# Fitting an antibody to a small Staphylococcus aureus protein

Let's begin with a glutamate. It sits near the end of a helix in our target, the UPF0346 protein SaurJH9_1481 from Staphylococcus aureus, and both chains of our antibody Fv reach toward it.

Here is the target: MKNYSFYQFVMTVRGRHDDKGRLAEEIFDDLAFPKHDDDFNILSDYIETHGDFTLPMSVFDDLYEEYTEWLKF

Here is the starting design: VH: EVQLVQSGAEVKKPGESLKISCKGSGYSFSKSYIGWVRQMPGKGLEWMGMIYPGLGHTRYSPSFQGQVTISADKSITTAYLQWSSLKASDTAMYYCARDSTETRIPIYAPWGQGTLVTVSS VL: DIVMTQTPLSSPVTLGQPASISCRSSQSLVRSDGVIFLSWLQQRPGQPPRLLIYKASTRASGVPDRFSGSGAGTDFTLKISRVEAEDVGVYYCMQVFKKPYTFGGGTKVEIK

Computed backbone of the complex, before any changes:
Amino acid sequence: MKNYSFYQFVMTVRGRHDDKGRLAEEIFDDLAFPKHDDDFNILSDYIETHGDFTLPMSVFDDLYEEYTEWLKF
Amino acid sequence: EVQLVQSGAEVKKPGESLKISCKGSGYSFSKSYIGWVRQMPGKGLEWMGMIYPGLGHTRYSPSFQGQVTISADKSITTAYLQWSSLKASDTAMYYCARDSTETRIPIYAPWGQGTLVTVSS
Amino acid sequence: DIVMTQTPLSSPVTLGQPASISCRSSQSLVRSDGVIFLSWLQQRPGQPPRLLIYKASTRASGVPDRFSGSGAGTDFTLKISRVEAEDVGVYYCMQVFKKPYTFGGGTKVEIK
């Protein structure tokens, strides 16, 4: 319970007024999103191959980097 | 202009190590994947794997997992392909290619000029 | 792994005549929004591969309009409307939908 998931981190990003915030809303709106997978490759492949996501992959890559920094608290 | 420039041809013996390089310029190196592709003499293309230099994340084709190491040094905008112990069957042309993450579609362009690796007794 | 099957293996053509290259994937390359994860590469003799077409039908920058791509699902075609001497080489389809990315076996276009 103390290791926060990528999905949990994304929930803290919702509401931002930038592309990361928009991606966070797209992730939240996707009921099938793999909420329990934290692996970069699994999440990257999912977002790249699912058409409901509209942001460039660089937005996801930057968001994931932010997640890894956030975990260092 | 976006360019990928690879290190020069190599002639090696079985059992030797090797690290070949691919230097990118003209784009944000840390924000694009670099993929590695093998072409054995007279054969087609084989995807070996890729790296995201910004995070150092790698992905390998199952056929190459454990056979090579892909790495990058973003401070000098260079990706590497490395063998700890070469085999004669590693004789091939090796290409790097950029895979932009600025789109939602992998796009392999541009390609490096290739590095010929020859491994013979 | 997605298997890519290319035909023909060799396509000898007369200068100025059309060439057509077929590629078939073992799985659909179409994302749920309709985007197709198929690229075509050209490899001239002694040169690295060069991107011609991505998204099945979009020409890369600097690629002449005599090159066109089409297809859907699992069946794709690259056409060269009028073959020129500089078009000699090997053409590969490449799927970029699921890792590992895979290539067709190649089609050699040559002038007869």
């Amino acid at each position: 319970m103390k290791n926060y998931s990528f999905y949990q981190f994304v929930m803290t990003v919702r509401g931002r007024h930038d592309d990361k915030g928009r991606l966070a809303e797209e992730i939240f709106d996707d009921l099938a999103f793999p909420k329990h997978d934290d692996d970069f490759n699994i999440l990257s492949d999912y977002i790249e191959t699912h058409g409901d996501f509209t942001l460039p992959m660089s937005v996801f890559d930057d968001l994931y980097e932010e997640y890894t920094e956030w975990l260092k608290f | 202009e976006v360019q990928l420039v690879q290190s020069g041809a190599e002639v090696k013996k079985p059992g030797e190590s090797l690290k070949i390089s691919c230097k990118g310029s003209g784009y944000s190196f840390s924000k694009s994947y670099i993929g590695w592709v093998r072409q054995m003499p007279g054969k087609g293309l084989e995807w070996m794997g890729m790296i995201y230099p910004g995070l150092g994340h790698t992905r390998y084709s199952p056929s190459f997992q454990g056979q090579v190491t892909i790495s990058a040094d973003k401070s000098i905008t260079t990706a590497y392909l490395q063998w700890s112990s070469l085999k004669a069957s590693d004789t091939a042309m090796y290409y790097c290619a950029r895979d932009s993450t600025e789109t939602r579609i992998p796009i392999y362009a541009p390609w490096g000029q290739g590095t010929l690796v020859t491994v013979s007794s | 792994d997605i298997v890519m099957t290319q035909t023909p293996l060799s396509s000898p053509v007369t200068l100025g005549q059309p060439a057509s290259i077929s590629c078939r994937s073992s799985q659909s390359l179409v994302r749920s929004d309709g985007v197709i994860f198929l690229s075509w590469l050209q490899q001239r003799p002694g040169q690295p591969p060069r991107l011609l077409i991505y998204k099945a039908s979009t020409r890369a920058s600097g690629v002449p309009d005599r090159f066109s791509g089409s297809g859907a699902g699992t069946d794709f075609t690259l056409k060269i409307s009028r073959v020129e001497a500089e078009d000699v080489g090997v053409y590969y389809c490449m799927q970029v939908f699921k890792k590992p990315y895979t290539f067709g076996g190649g089609t050699k276009v040559e002038i007869k």

Every structure and outcome you will meet is a computer prediction, and none comes from an experiment. Numbering runs sequentially along each chain, without an antibody scheme. I call binder residues heavy or light; the others are the target's.

Our glutamate is E48, and D45, D61, D62 and E65 add to the site's negative charge. F40 and Y64 offer aromatic surface, while the loop from H50 to P56 exposes backbone. Each round mutates the best design so far, which I call the reference.

## Round 1: heavy H to V at position 57, heavy P to R at position 106

Heavy H57, in CDR-H2, rests against F40 and Y64, and heavy P106, in CDR-H3, against E48. Swapping in valine and arginine renders the binder slightly stickier in the prediction, so this becomes the reference.

Heavy V57 keeps only F40, while heavy R106 forms a salt bridge with E48 and a hydrogen bond to S44. Charge pairing plausibly helps, though we cannot separate the two mutations.

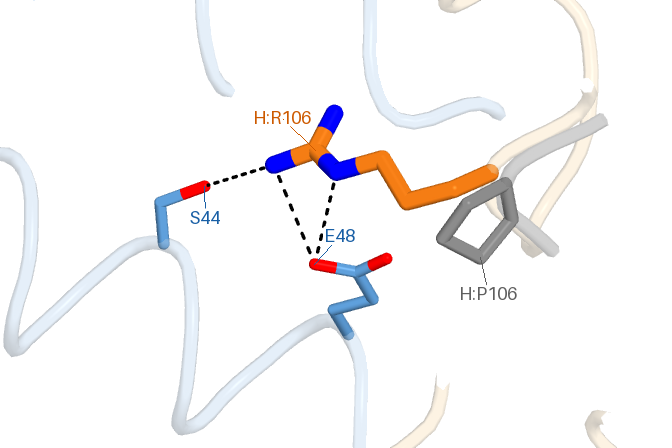
Heavy P to R at position 106 beside S44 and E48, with the old side chain gray, the new one orange and target residues blue. The close-ups each come from a single predicted structure, whose polar contacts are dashed; the discussion ignores those that don't recur across predictions.

## Round 2: heavy R to L at position 104, light R to Y at position 31

Both arginines hydrogen-bond to target backbone: heavy R104, in CDR-H3, at I47, H50 and F53, and light R31, in CDR-L1, at E48. With leucine and tyrosine installed, we expect a far inferior binder.

The model finds no convincing placement. Arginine can donate hydrogen bonds to several carbonyls at once, which neither replacement can, and that is probably the cost.

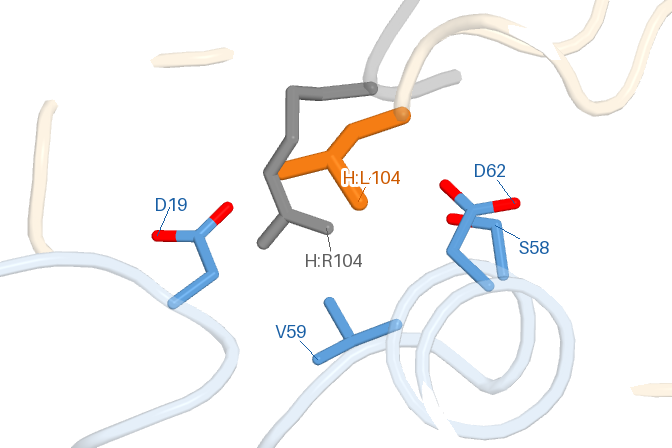
Heavy R to L at position 104 near D19, S58, V59 and D62, with the old binder overlaid on the new pose.

## Round 3: heavy Y to R at position 33, heavy I to D at position 105

Heavy Y33, in CDR-H1, leans on F40, and heavy I105 just grazes E48. Predicted binding after these mutations is far better than that of the reference, and we carry both forward.

Heavy R33 keeps F40, hydrogen-bonds to S44 and bridges E48 and D61, while heavy R106 gives up S44. Heavy D105 makes no lasting contact. The arginine, with its long stem and charged tip, is the likelier contributor, although this round does not isolate it.

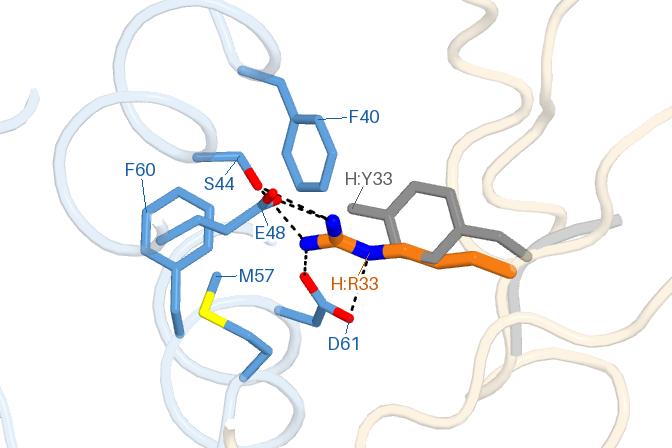
Heavy Y to R at position 33, among F40, S44, E48 and D61.

## Round 4: heavy D to R at position 99, light F to L at position 37

Neither heavy D99, in CDR-H3, nor light F37, in CDR-L1, consistently touches the target. If these mutations are made, computed binding is likely to be slightly poorer, so the reference stays.

Heavy R99 pairs with E48, but heavy R33 loses that partner and heavy K31 loses D62. The arginines may be competing for one carboxylate.

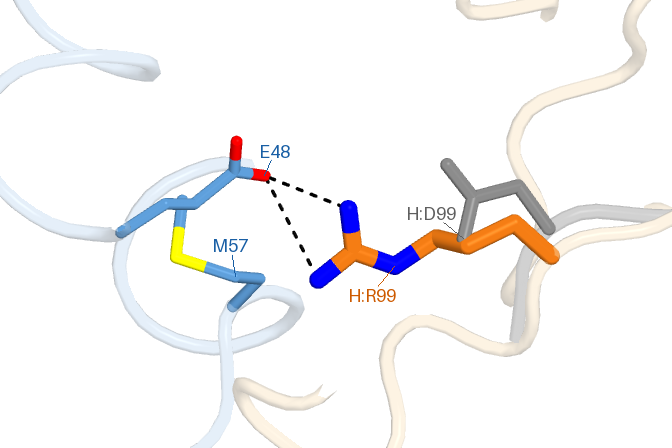
Heavy D to R at position 99, with E48 and M57.

## Round 5: heavy R to P at position 106, light Y to H at position 101

Heavy R106 pairs with E48, which light Y101, in CDR-L3, only brushes. The variant, modelled with the target, seems to bind about equally well, and we keep the reference.

Neither new residue holds a contact. Perhaps heavy R33 serves E48 well enough to cover for the missing arginine.

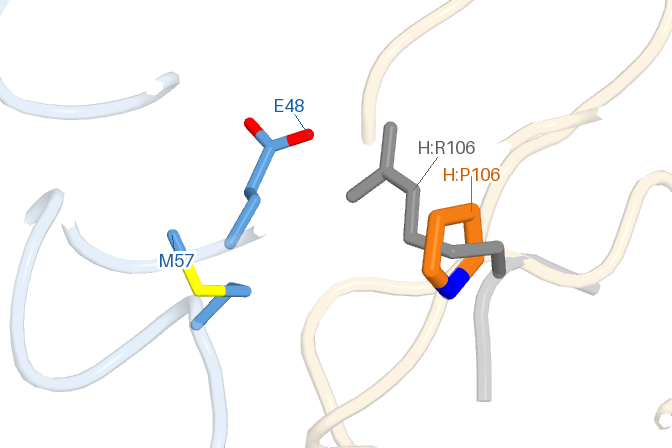
Heavy R to P at position 106, with E48 and M57.

## Round 6: heavy R to K at position 33, light D to I at position 33

Heavy R33 links F40, S44, E48 and D61, and light D33, in CDR-L1, lies against G51. Lysine and isoleucine render the binder far less sticky in the model.

No reliable pose emerges. Lysine keeps the charge but lacks arginine's broad hydrogen-bonding head, so shape may matter. A greasy isoleucine beside the target's loop could also be responsible.

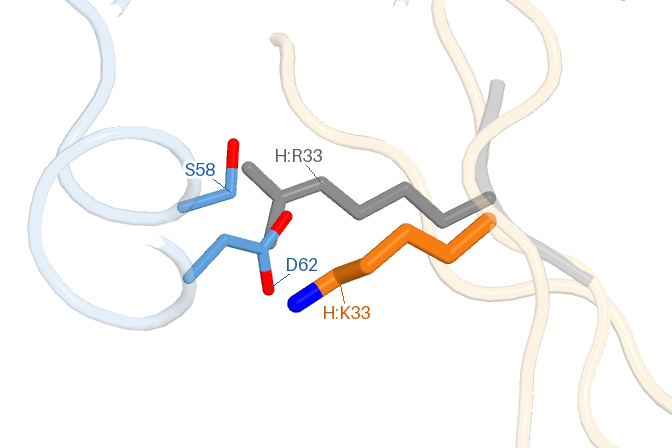
Heavy R to K at position 33 near S58 and D62, with the old binder overlaid on the new pose.

## Round 7: heavy T to Y at position 58, light D to S at position 33

Heavy T58 hydrogen-bonds through its backbone to N41, and light D33 touches G51. With tyrosine and serine installed, the binder is predicted to prove far inferior.

Its position on the target becomes uncertain. The old contacts don't explain so large a drop, though either mutation might reshape its loop.

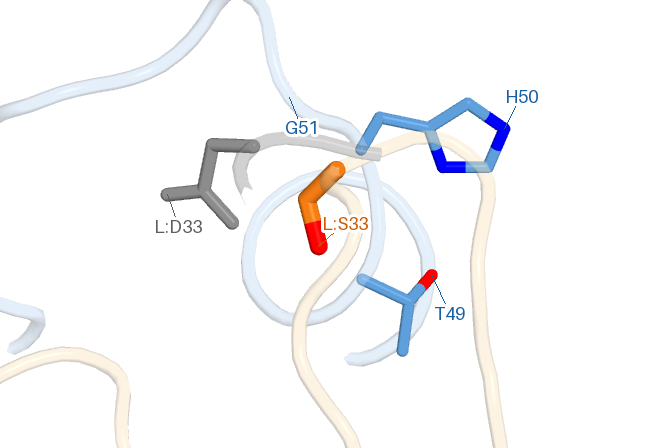
Light D to S at position 33, beside T49, H50 and G51.

## Round 8: heavy R to L at position 33, heavy E to I at position 102

Heavy R33 spans E48 and D61, whereas heavy E102 hardly reaches P56. Modelled binding after these mutations is far worse than that of the reference.

We have no trustworthy complex to inspect. Leucine can pair with neither acid, which seems a likelier cause than losing a marginal contact.

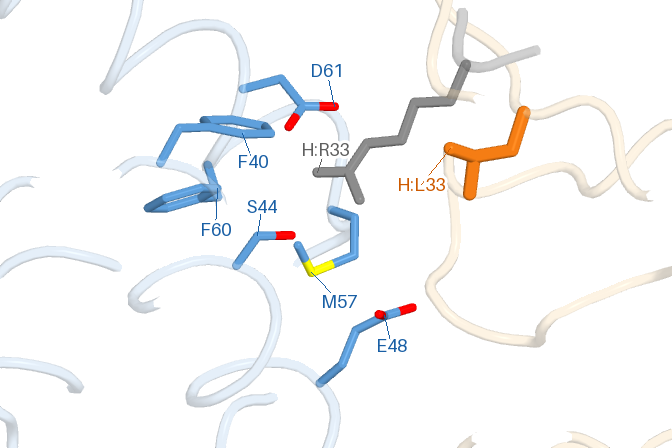
Heavy R to L at position 33, among F40, S44, E48 and D61.

## Round 9: heavy R to M at position 33, heavy R to K at position 59

Alongside heavy R33 and its acids, heavy R59 lies on N41 and pairs with D45. If methionine and lysine go in, binding is expected to be far poorer.

The model cannot settle on an arrangement. Methionine has length without charge, which suggests that reach alone is insufficient, but heavy K59 may share the blame.

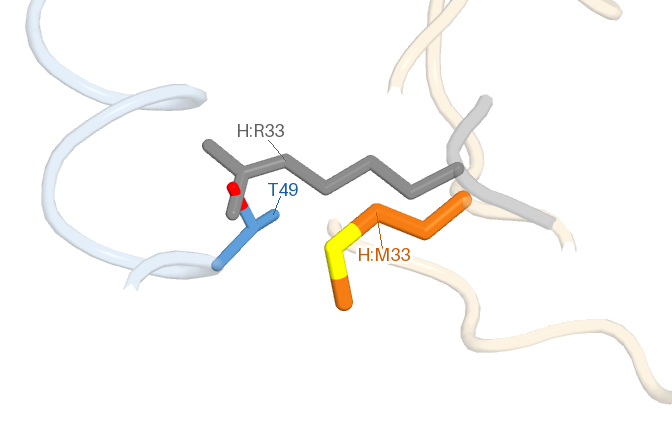
Heavy R to M at position 33 near T49, with the old binder overlaid on the new pose.

## Round 10: heavy S to L at position 32, heavy V to I at position 57

Heavy S32 has no regular target partner, and heavy V57 sits on F40. This variant, modelled in complex, is seemingly a slightly stronger binder, and it becomes the reference.

Heavy I57 stays on F40, heavy L32 finds no partner, and heavy R104 adds a hydrogen bond to the backbone of L55. Fuller packing or a subtle loop shift could explain the gain.

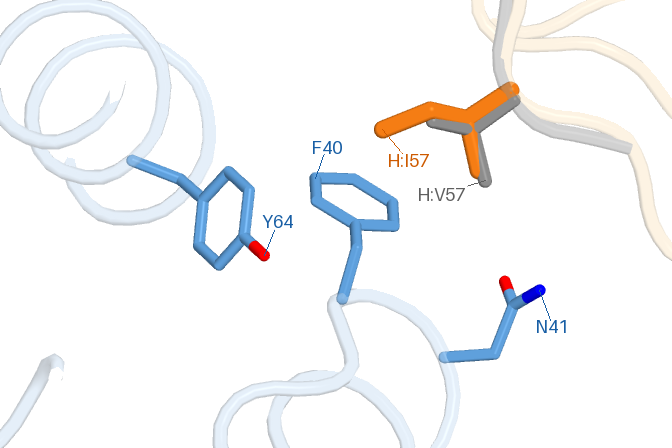
Heavy V to I at position 57, with F40, N41 and Y64.

## Round 11: heavy Y to K at position 52, heavy T to L at position 101

Heavy Y52, in CDR-H2, covers F40, D61 and E65 and hydrogen-bonds to E65. Heavy T101, in CDR-H3, nestles against M57 and S58, bonding backbone to backbone. These mutations are predicted to render the binder less sticky.

Heavy K52 bridges D61 and E65, but heavy K31 loses D62 and E65, and heavy L101 loses the backbone bond to M57. Apparently the new salt bridges don't repay those losses.

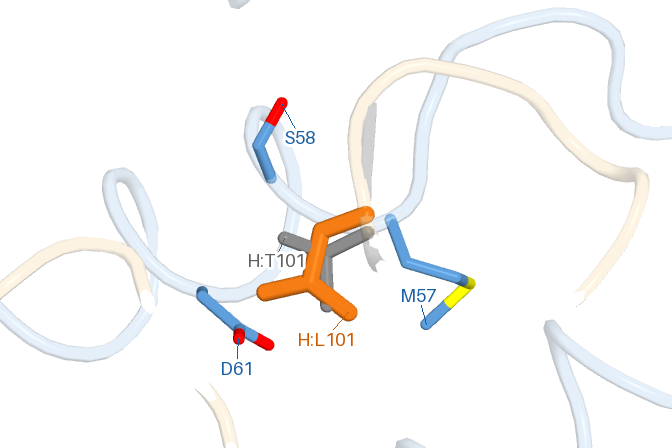
Heavy T to L at position 101, with M57, S58 and D61.

## Round 12: light S to K at position 32, light D to N at position 33

Light S32 hydrogen-bonds to the backbone of G51, and light D33 rests on that glycine. With lysine and asparagine installed, the model anticipates an inferior binder.

Light K32 gains a salt bridge to D52, but the G51 hydrogen bond goes and light N33 scarcely makes contact. Heavy T101 also loses its backbone pairing, with heavy E102 taking over at S58. That slippage may outweigh the new charge pair.

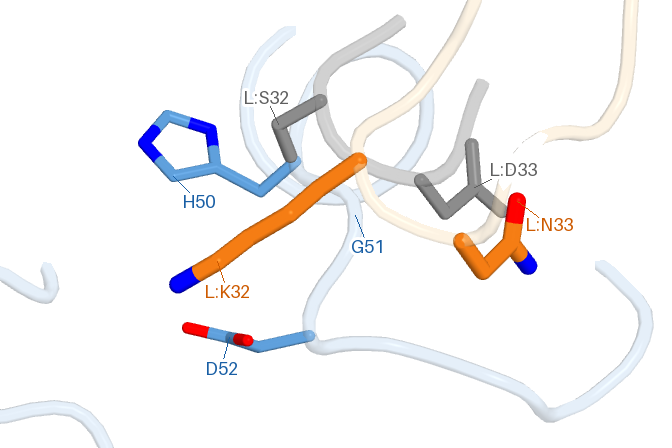
Light S to K at position 32 and D to N at position 33, beside H50, G51 and D52.

## Round 13: heavy Y to F at position 52, heavy I to A at position 57

Both old residues touch F40, and heavy Y52 also hydrogen-bonds to E65. Computed binding after these mutations is on par with that of the reference, which we retain.

Heavy F52 keeps the ring's packing, so the hydroxyl looks dispensable. Heavy A57 still reaches F40, and heavy L55 joins it there, perhaps making up for the lost bulk.

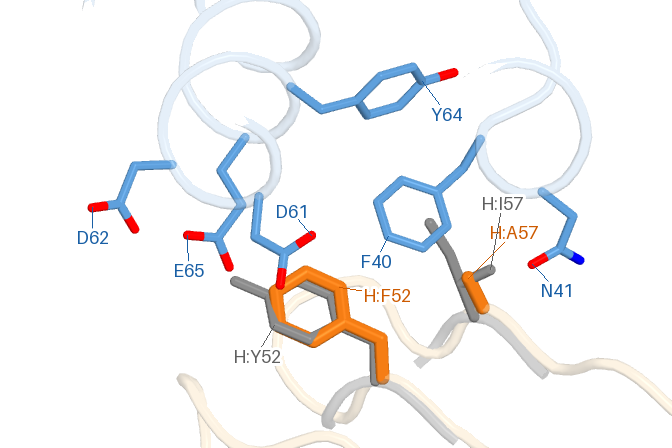
Heavy Y to F at position 52 and I to A at position 57, with F40, D61, Y64 and E65.

## Round 14: heavy I to K at position 57, heavy T to A at position 101

Heavy I57 meets F40, and heavy T101 holds M57 and S58. If these mutations are made, we predict poorer binding.

Heavy K57 still touches F40, but heavy A101 lets go of M57. Alanine may be too small to seat the loop, and a charge may suit the aromatic patch poorly.

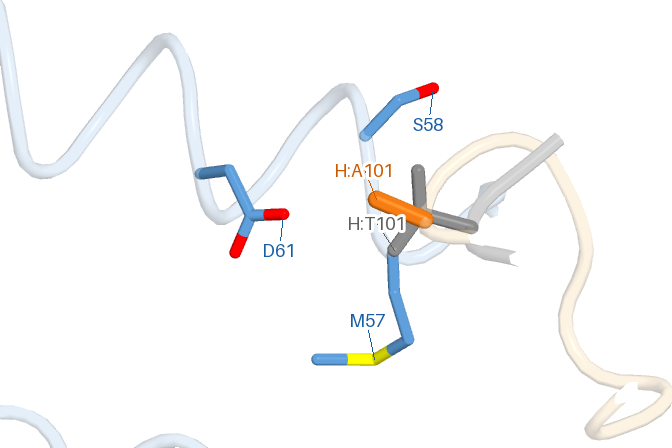
Heavy T to A at position 101, with M57, S58 and D61.

## Round 15: heavy Y to K at position 52, heavy I to T at position 57

Heavy Y52 and heavy I57 share F40, with the ring extending over D61 and E65. The modelled variant is seemingly a weaker binder.

Heavy T57 keeps F40. Heavy K52 again bridges D61 and E65, and heavy K31 again loses E65. Since phenylalanine is tolerated, I suspect this spot prefers a ring to a charge.

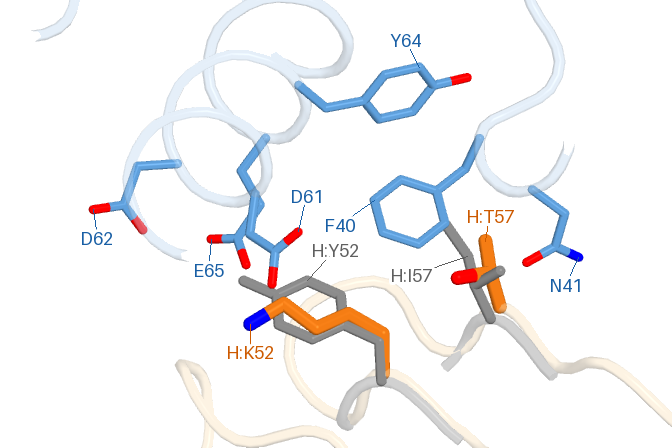
Heavy Y to K at position 52 and I to T at position 57, with F40, D61, Y64 and E65.

## Round 16: heavy R to Y at position 33, heavy R to P at position 106

Both arginines pair with E48, and heavy R33 also holds S44 and D61. Restoring the starting residues renders the binder far less sticky in the prediction.

No dependable pose remains. Because round 5 tolerates heavy P106, losing heavy R33 is probably the main cause.

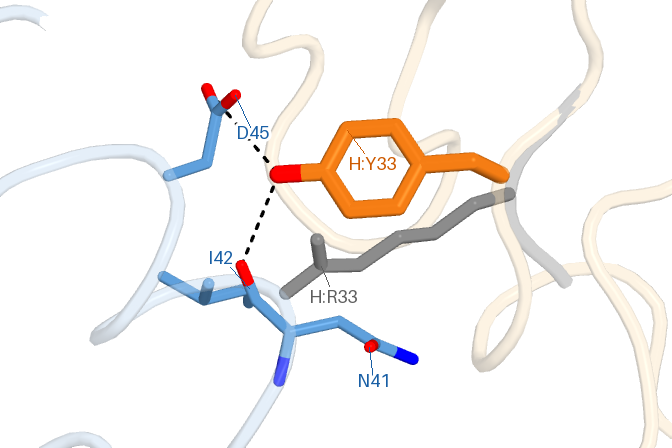
Heavy R to Y at position 33 near N41, I42 and D45, with the old binder overlaid on the new pose.

## Round 17: heavy T to V at position 101, heavy R to P at position 106

Heavy T101 lies along M57 and S58, and heavy R106 pairs with E48. With valine and proline installed, the binder is expected to prove inferior.

Heavy V101 preserves the backbone bonds but no longer presses against M57, and heavy P106 leaves E48. Valine nearly matches threonine in shape, so the hydroxyl may matter, though the proline clouds that reading.

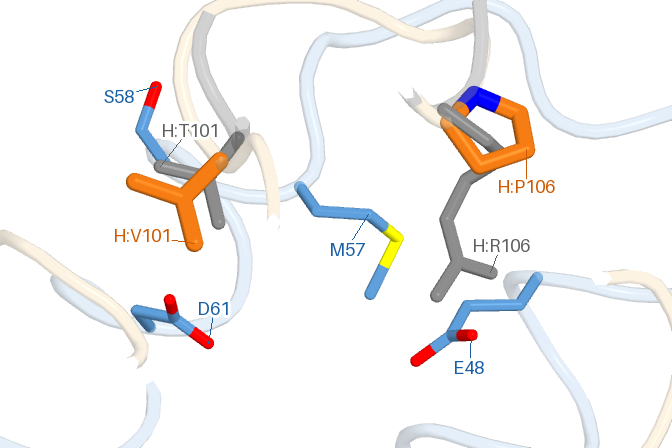
Heavy T to V at position 101 and R to P at position 106, with E48, M57, S58 and D61.

## Round 18: heavy R to H at position 59, heavy R to T at position 104

Heavy R59 pairs with D45, and heavy R104 grips the backbone of I47, H50, F53 and L55. Predicted binding after these mutations is far worse than that of the reference.

Heavy H59 keeps N41 but loses the salt bridge, and heavy T104 merely skims the loop. Together with round 2, this points to heavy R104 as a likely anchor.

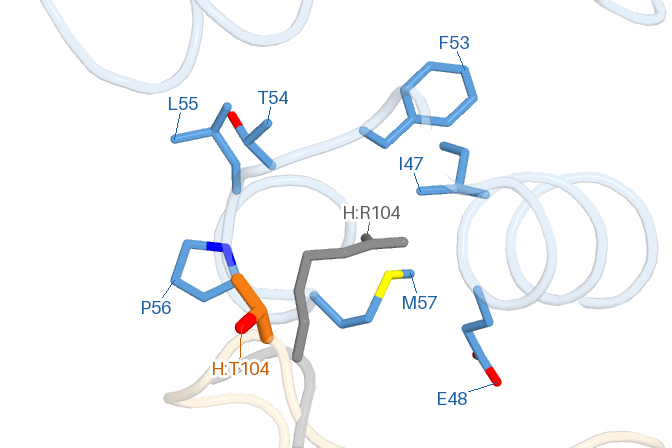
Heavy R to T at position 104, with I47, F53, T54, L55 and P56.

## Round 19: heavy I to A at position 57, heavy R to P at position 106

Heavy I57 rests on F40, and heavy R106 bridges to E48. If both mutations are made, modelled binding is likely to be poorer.

Heavy A57 keeps F40, heavy P106 only grazes E48, and heavy T101 loses M57. Each mutation is tolerated in another pairing, so small costs may be adding up.

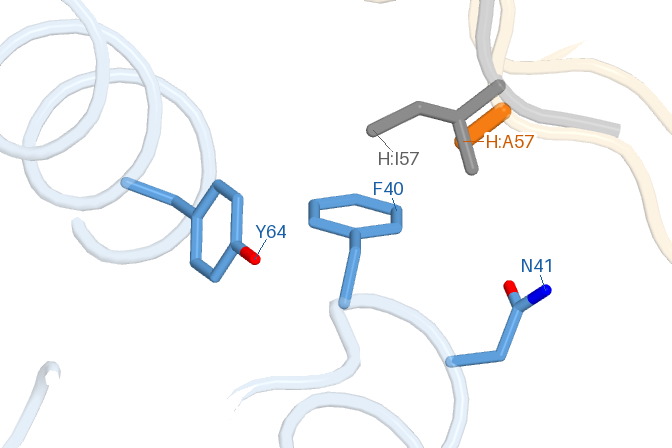
Heavy I to A at position 57, with F40, N41 and Y64.

## What this target wants

The best design overall comes from round 10: VH: EVQLVQSGAEVKKPGESLKISCKGSGYSFSKLRIGWVRQMPGKGLEWMGMIYPGLGITRYSPSFQGQVTISADKSITTAYLQWSSLKASDTAMYYCARDSTETRDRIYAPWGQGTLVTVSS VL: DIVMTQTPLSSPVTLGQPASISCRSSQSLVRSDGVIFLSWLQQRPGQPPRLLIYKASTRASGVPDRFSGSGAGTDFTLKISRVEAEDVGVYYCMQVFKKPYTFGGGTKVEIK

It is predicted to bind far better than the start. All its mutations are in the heavy chain: S to L at position 32, Y to R at position 33, H to I at position 57, I to D at position 105 and P to R at position 106.

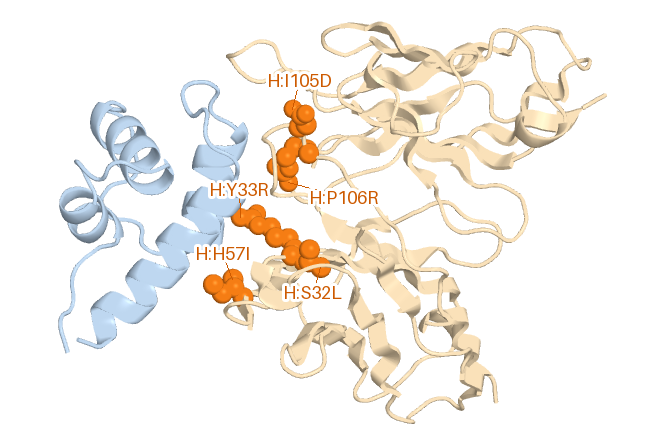
The final complex, with the target pale blue, the binder pale orange and side chains that differ from the start as orange spheres.

Mutations come in pairs throughout, so lessons about single positions are inferences. Above all, the predictions favor well-placed arginines: heavy R33 between E48 and D61, and heavy R104 against the backbone of the target's loop. They also support keeping heavy R59 at D45, while heavy R106 seems helpful but less critical.

Around F40, they favor an aromatic ring at heavy position 52 and a nonpolar side chain, such as isoleucine, at heavy position 57. They prefer threonine at heavy position 101, along M57 and S58, and light S32 and light D33 left in place beside G51.

Finally, they warn against trading the anchoring arginines for shorter or greasy residues, and against adding positive charge simply because the site is acidic. A new salt bridge can displace an existing one or accompany a slip in backbone pairing, so check what the rest of the interface gives up.